# Shaping a minibinder against EspC

The target is the excreted virulence factor EspC (Type VII ESX diderm) from Carbonactinospora thermoautotrophica, or possibly one domain of it.

Target sequence: MGMSAGVGDGFHVQPDGLVKVGDELSGLSDQIEKVAEQARAAAEPVAGLGRGWAAVQAFQECAEAWGQHLRGAAERARAAGDRLKLTASKYAAADDLARMTFHRVLRDLGGQARW

Starting binder: MKEVAKEVEELIEKYKNHKKARKFLKALLSAVETAMQIDDPDFHKVAEKQFETIIKLFKEDIANE

Folding the sequences together gives this model.
């Protein structure tokens, strides 16, 4: 905990707590992007299989939609992580603000991850 | 999601001598396992419904061959 000795310092906000959550969201974004590519790649072996099979088309469409959806979620998670780090850097006395921003961002990510 | 993976594994064994079906089902199992890497119950609910639909279509497709 980096408590400042001076009154005007007011930095206790725990910016390393917000930075830690921001870094965790960036790591989640990286993991989601990796999974999105794996989902797209899973459909490659079925290309050309059973062109009369509705299951092949449905699988390919599902994998493509997943890739697009997951990349969007990864972008939003990274943006939320970046905003938390920015908030931590902007507010010396922002303990309450950072906690409110943190809760809002996590709720928005949960709502947008619904598919 | 574990239930979907189990059903796909059972289908792989059932159609092990059907080259096209086995290739499709192995790819589908790979996608199910990829979905399991996502720790999000709301995503799992949607993905399970999508996989169930794909499995239903597979059963119809192979029955019509």
């Amino acid at each position: 905990m980096g408590m400042s000795a001076g009154v005007g310092d007011g930095f206790h906000v725990q910016p390393d707590g917000l930075v830690k959550v921001g870094d965790e969201l960036s790591g989640l974004s990286d993991q989601i992007e990796k999974v999105a590519e794996q989902a797209r790649a899973a459909a490659e072996p079925v290309a050309g299989l059973g062109r009369g099979w509705a299951a092949v088309q449905a699988f390919q469409e599902c994998a493509e939609a997943w890739g697009q959806h997951l990349r969007g979620a990864a972008e939003r998670a990274r943006a939320a992580g970046d905003r938390l780090k920015l908030t931590a850097s902007k507010y010396a006395a922002a303990d309450d603000l950072a906690r409110m921003t943190f809760h809002r961002v996590l709720r928005d990510l949960g709502g947008q991850a619904r598919w | 999601m574990k239930e979907v993976a189990k059903e796909v594994e059972e289908l792989i064994e059932k159609y092990k001598n059907h080259k096209k079906a086995r290739k499709f089902l192995k790819a589908l199992l790979s996608a199910v396992e990829t979905a399991m890497q996502i720790d999000d119950p709301d995503f799992h609910k949607v993905a399970e419904k999508q996989f169930e639909t794909i499995i239903k279509l597979f059963k119809e497709d192979i029955a019509n061959e």

All structures and effects described here are computed predictions, and real binding may differ.

## The hydrophobic patch and the edge near target Gln38

The first mutant brings F24R and L57Y into the starting design, which serves as the reference. Phe24, on the binder's second helix, lies against target Val46, Trp53, Ala55, Val56 and Phe59, while Leu57, on the third helix, covers target Ala54 and Ala55. Predicted binding is far weaker, and the binder has no reliable placement. Burying a charged arginine in this hydrophobic patch is a likely cause, though the tyrosine may contribute.

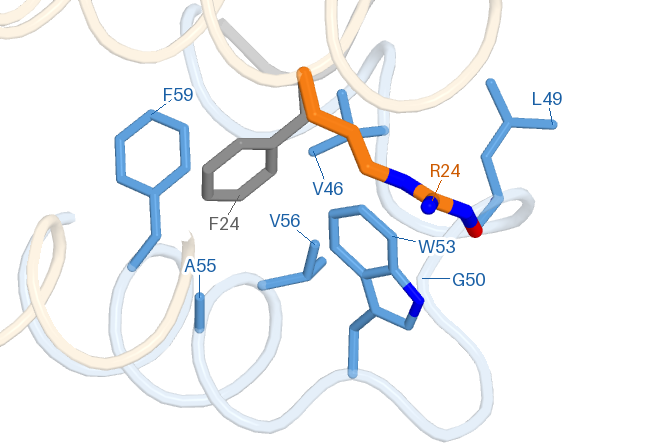
F24R beside target Val46, Trp53 and Phe59, with the old side chain in gray, the new one in orange and target residues in blue. The close-ups each come from a single predicted structure, whose polar contacts are dashed; some don't hold up in repeat predictions, and the text doesn't count them.

Next come T34N and D42Y. Binder Thr34, farther along the second helix, touches target Val35, Gln38 and Ala39, whereas Asp42, on the third, has no lasting partner. Predicted binding hardly moves, and the reference stays. Asn34 keeps only target Gln38 but hydrogen-bonds to its backbone, and Tyr42 reaches target Gly110, so gains and losses may cancel.

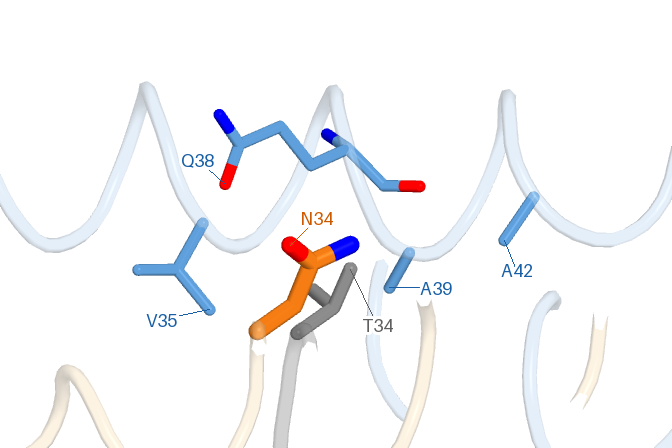
T34N with target Val35, Gln38, Ala39 and Ala42.

A21L, F24N and D61Q all alter residues around target Trp53. Binder Ala21 grazes it, Phe24 fills the patch beside it, and Asp61, on the third helix, leans on it while hydrogen-bonding to the backbone of target Ala54 and Ala55. The set is predicted to weaken binding greatly. No dependable complex emerges, perhaps because asparagine is too small and polar for the patch, or because glutamine cannot reproduce the aspartate's bonds.

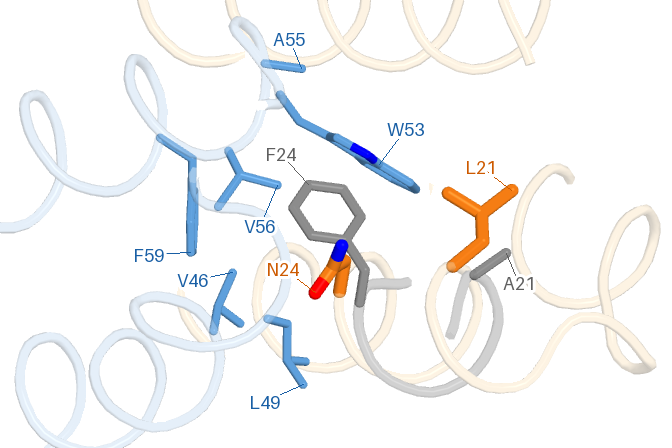
F24N and A21L near target Leu49, Trp53 and Phe59.

T34Q and D42W revisit binder Thr34, with its hold on target Val35, Gln38 and Ala39, and the unengaged Asp42. This mutant underperforms in silico. Gln34 touches only target Gln38, Trp42 finds no steady partner, and binder Gln37 loses both its contact with target Val35 and its hydrogen bond to Gln38. The longer side chain at 34 may disturb its neighbor without giving anything back.

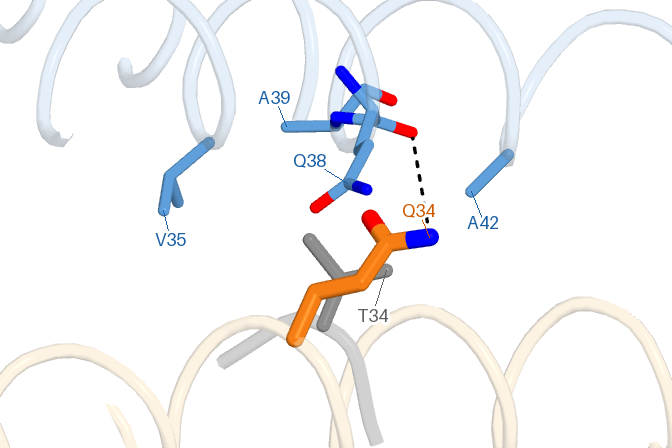
T34Q alongside target Val35, Gln38 and Ala39.

## Around target Phe59 and Trp53

L28I and I54W act on the middle of the interface, where binder Leu28 meets target Phe59 from the second helix and Ile54 meets target Ala58, Phe59 and Cys62 from the third. The pair is predicted to diminish binding sharply, leaving the binder's position uncertain. Tryptophan may be too bulky here, although isoleucine, which branches close to the backbone, could also fit poorly at 28.

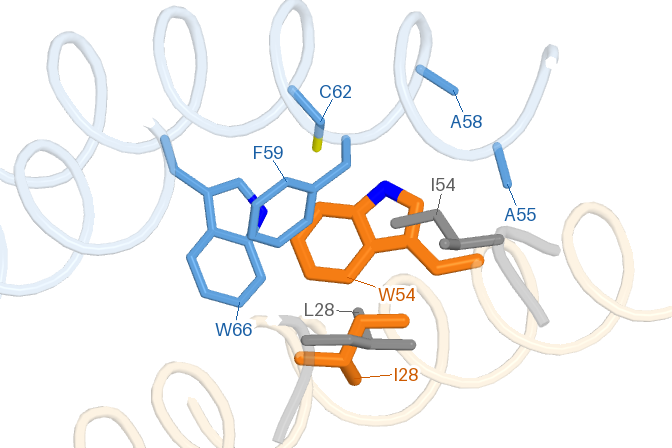
I54W and L28I with target Ala58, Phe59, Cys62 and Trp66.

Another mutant combines K20Q, F24K and F51W. Binder Lys20 lies along target Leu49, Gly50 and Trp53, Phe24 occupies the hydrophobic patch, and Phe51 rests on target Trp66. Predicted binding is much weaker, with no trustworthy arrangement to inspect. A charge at 24 is again a plausible culprit, but its effect cannot be separated from the other changes.

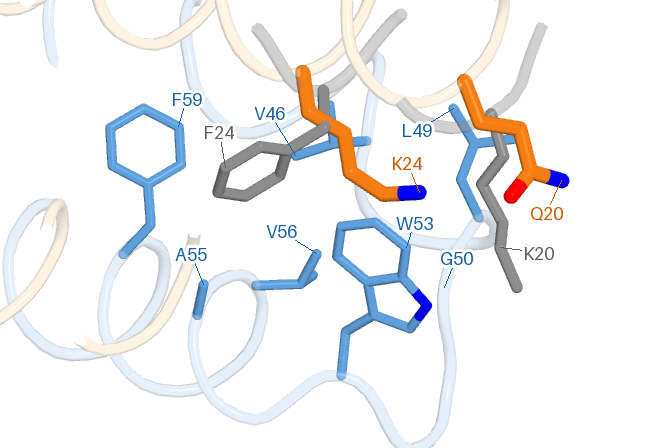
F24K and K20Q near target Leu49, Gly50, Trp53 and Phe59.

K23Y and F24Y replace binder Lys23, which touches target Pro45 and Leu49, and its neighbor in the patch, Phe24. The mutant matches the reference in silico and is not carried forward. Tyr23 keeps the lysine's partners, while Tyr24 holds the whole patch, adds target Leu49 and hydrogen-bonds to the backbone of Ala55. Keeping the ring probably preserves the packing, and a new hydrogen bond may only repay the cost of taking a hydroxyl out of water.

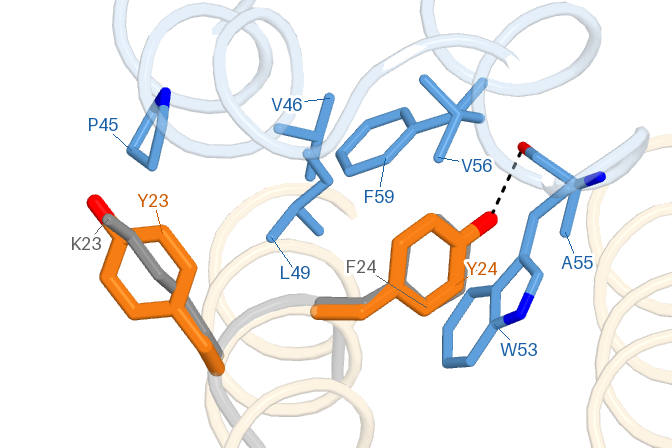
F24Y and K23Y with target Pro45, Leu49, Trp53 and Ala55.

I54Y and E65D change binder Ile54, seated on target Ala58, Phe59 and Cys62, and the terminal Glu65, which touches and hydrogen-bonds to target Trp53. Together they are predicted to weaken binding by a wide margin. Tyr54 retains its partners, but Asp65 lacks the hydrogen bond, binder Phe24 loses target Val46 and Trp53, and binder Gln37 loses target Val35. New contacts, from binder His18 to target Trp53 and from binder Ile38 and Phe43 to target Leu109, suggest that the larger ring may shift the whole binder.

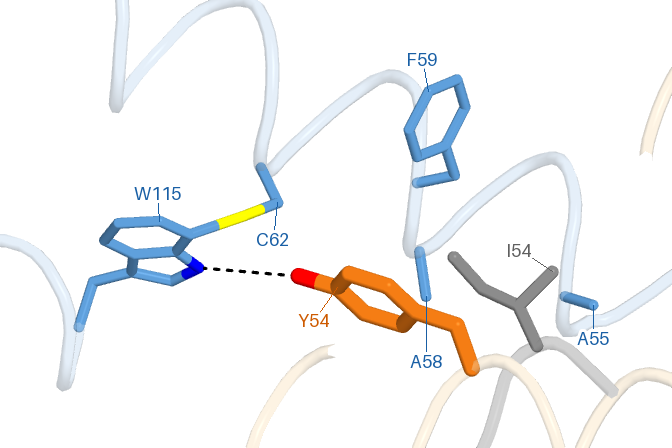
I54Y among target Ala58, Phe59, Cys62 and Trp115.

H18A, F24Y and E65L surround target Trp53, which the binder's loop residue His18 brushes, Phe24 presses against and Glu65 hydrogen-bonds. Predicted binding is about the same, so the starting design remains the reference. Tyr24 again adds target Leu49 and the bond to Ala55, while Ala18 has no steady contact and Leu65 scarcely reaches Trp53. Binder Ile62 picks up that tryptophan, and Ile54 loses target Phe59. The Glu65 hydrogen bond thus looks dispensable here, which points to I54Y as the likelier problem in the previous mutant.

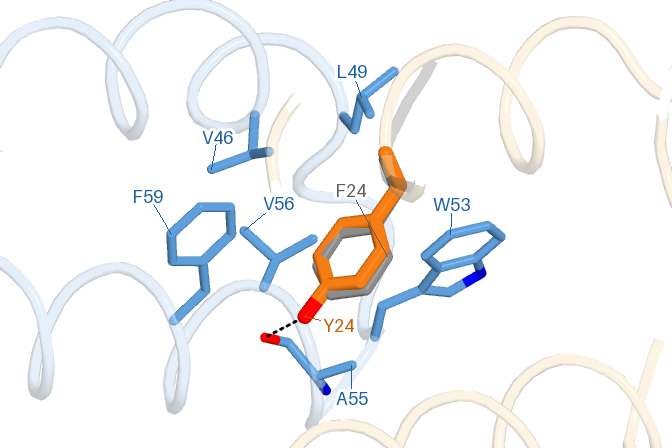
F24Y with target Val46, Leu49, Trp53 and Ala55.

## From target Pro45 across to Trp66

K23I and Q50N affect different helices. Binder Lys23 lies on target Pro45 and Leu49, and Gln50 touches target Cys62 and hydrogen-bonds to Trp66. The pair is predicted to strengthen binding, and this mutant becomes the reference. Ile23 keeps the same partners, Asn50 retains Cys62 without the hydrogen bond, and binder Ala27 gains target Pro45. Isoleucine plausibly suits that nonpolar surface better than lysine, though neither change is tested alone.

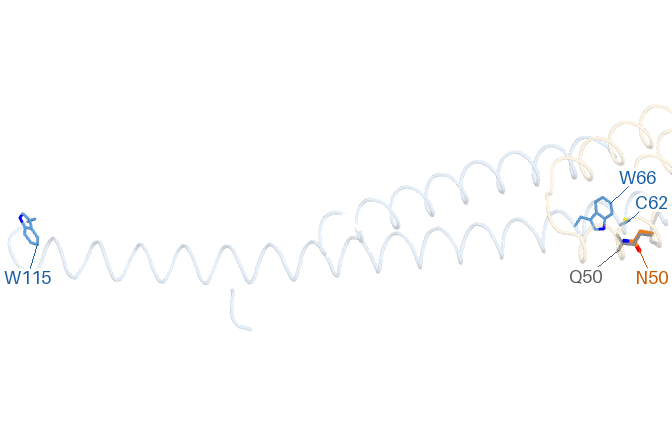
Q50N beside target Cys62, Trp66 and Trp115.

On this background come S30R and A31E, in the second helix, where binder Ser30 skims target Ala42 and Ala31 meets target Phe59. They leave predicted binding essentially unchanged and are not kept. Arg30 remains marginal, Glu31 extends to target Ala39 and Trp66 while keeping Phe59, and binder Ala27 loses target Pro45. The extra packing may be offset by placing a charge among nonpolar groups.

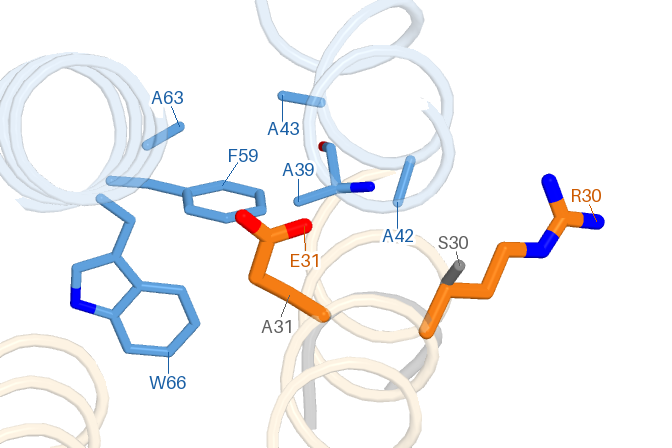
A31E and S30R near target Ala39, Ala42, Phe59 and Trp66.

K20R, N50F and E65F follow. In the reference, binder Lys20 touches target Leu49 and Trp53 and hydrogen-bonds to the Leu49 backbone, Asn50 sits on target Cys62, and Glu65 bonds to target Trp53. The mutant underperforms badly in silico. Arg20 preserves the lysine's interactions, Phe50 adds target Trp66, and Phe65 almost leaves Trp53. These contacts do not explain so large a drop, since losing the Glu65 bond is tolerated in the E65L mutant.

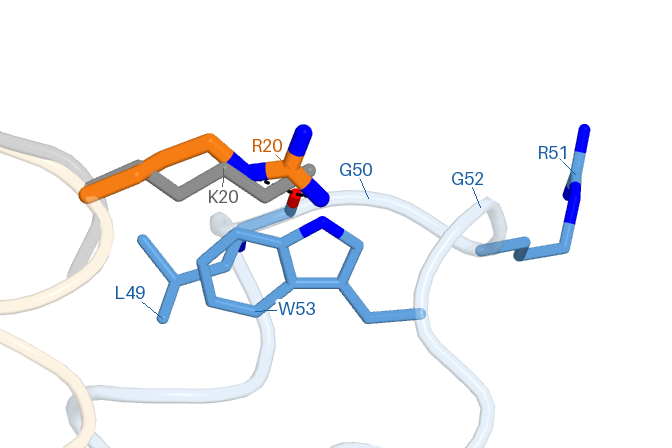
K20R along the target stretch from Leu49 to Trp53.

## The two helices over the target's aromatic residues

A21G, F58M and D61L return to target Trp53, contacted lightly by binder Ala21 and more fully by Phe58 and Asp61, the latter also bonded to the backbone of target Ala54 and Ala55. Predicted binding is far weaker, and no credible docking results. A leucine side chain cannot make those hydrogen bonds, and glycine tends to destabilize helices, so either could matter. Both mutants lacking Asp61 fare poorly, but neither isolates it.

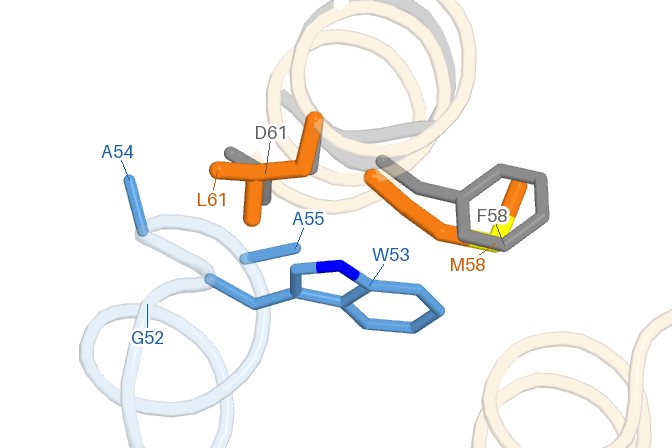
D61L and F58M near target Trp53, Ala54 and Ala55, with the mutant overlaid on the reference's pose.

F24Y now appears with I54H. Binder Phe24 covers the patch, including target Leu49 in this reference, and Ile54 contacts target Ala58, Phe59 and Cys62. The combination is predicted to diminish binding. Tyr24 loses target Val46 and Leu49, and His54 trades target Phe59 and Cys62 for Trp115. Binder Ala27, Ala35 and Ile38 also part from target Pro45, Trp66 and Leu70, respectively. Because Tyr24 is tolerated in earlier mutants, the polar ring at 54 is the stronger suspect.

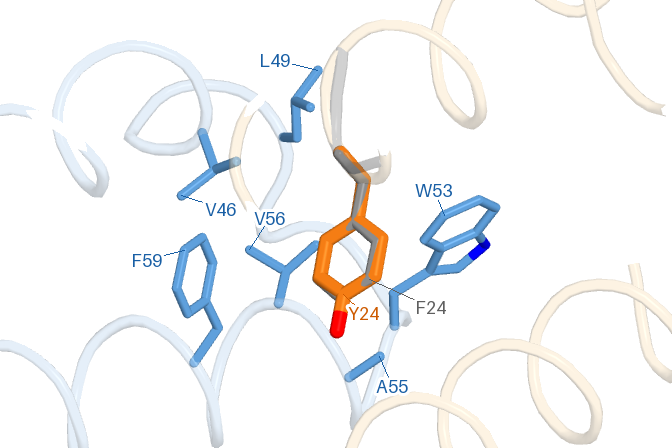
F24Y with target Trp53, Ala55, Val56 and Phe59, the old binder overlaid on the new pose.

F24L, F51L and F58Y replace three binder phenylalanines: Phe24 in the patch, Phe51 on target Trp66 and Phe58 on target Trp53. This mutant outperforms the reference in silico and takes its place. Leu24 reaches only target Trp53, Val56 and Phe59, while Leu51 and Tyr58 keep their tryptophans. Binder Phe43 gains target His69, Asn50 hydrogen-bonds to target Trp66 and Ile62 meets target Trp53, although Ala27 loses target Pro45. A smaller residue at 51 may let the third helix settle closer, but the credit belongs to the set.

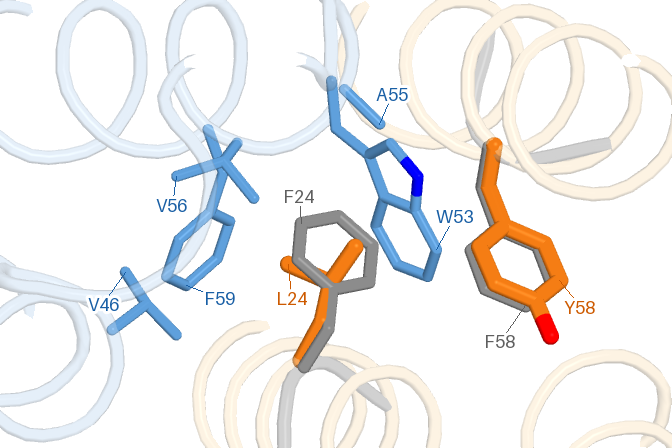
F24L and F58Y with target Trp53, Val56 and Phe59, the old binder superimposed on the new pose.

L24F and I38V alter binder Leu24, on target Trp53, Val56 and Phe59, and Ile38, which touches target Val35 and Leu70 from the loop between the helices. The changes are predicted to boost binding, and both enter the reference. Phe24 recovers target Val46 and Ala55, Val38 keeps only target Leu70, and binder Ala27 regains target Pro45. Fuller coverage of the patch is a reasonable explanation, though the smaller loop residue may also help.

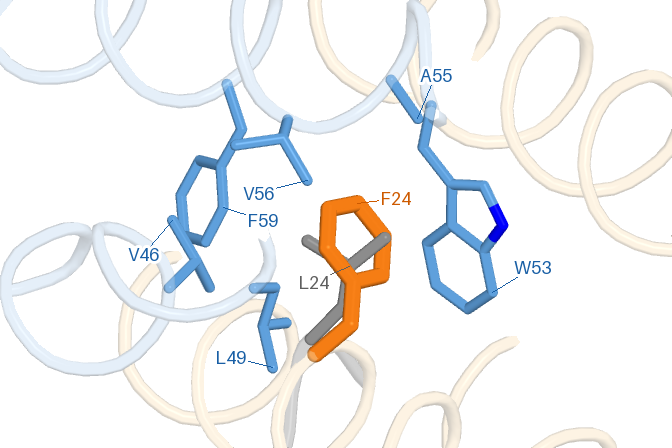
L24F against target Val46, Trp53, Ala55, Val56 and Phe59.

## The whole interface

This last mutant is the best design overall. It carries K23I, I38V, Q50N, F51L and F58Y, and its predicted binding is far stronger than that of the starting design.

Final binder: MKEVAKEVEELIEKYKNHKKARIFLKALLSAVETAMQVDDPDFHKVAEKNLETIIKLYKEDIANE

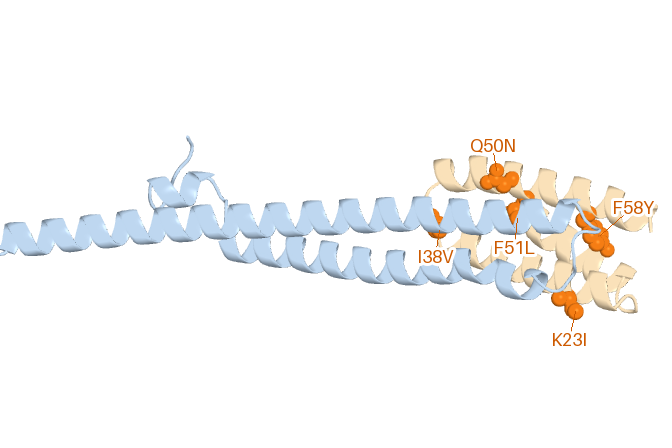
The final complex, with the target in pale blue, the binder in pale orange and side chains that differ from the start as orange spheres.

The predictions favor a largely nonpolar face of two helices laid over target Trp53, Phe59 and Trp66. Binder position 24 appears to need a hydrophobic side chain, with phenylalanine in the best design and tyrosine or leucine tolerated. Position 54 favors isoleucine over every ring tried. Leu28 and Leu57 remain alongside it, and Asp61 seems worth keeping for its hydrogen bonds to the target backbone.

Around that core, the predictions favor aliphatic residues at binder positions 23, 38 and 51, asparagine at 50 and an aromatic ring at 58, though each is supported only in combination with other changes. Positions 30, 31, 34, 42 and 65 accept some substitutions without evident gain, so an added contact alone is a poor reason to keep a change. The choices to avoid, judging by predicted binding, are charged or small polar residues at 24, bulky or polar rings at 54, and replacements for Asp61.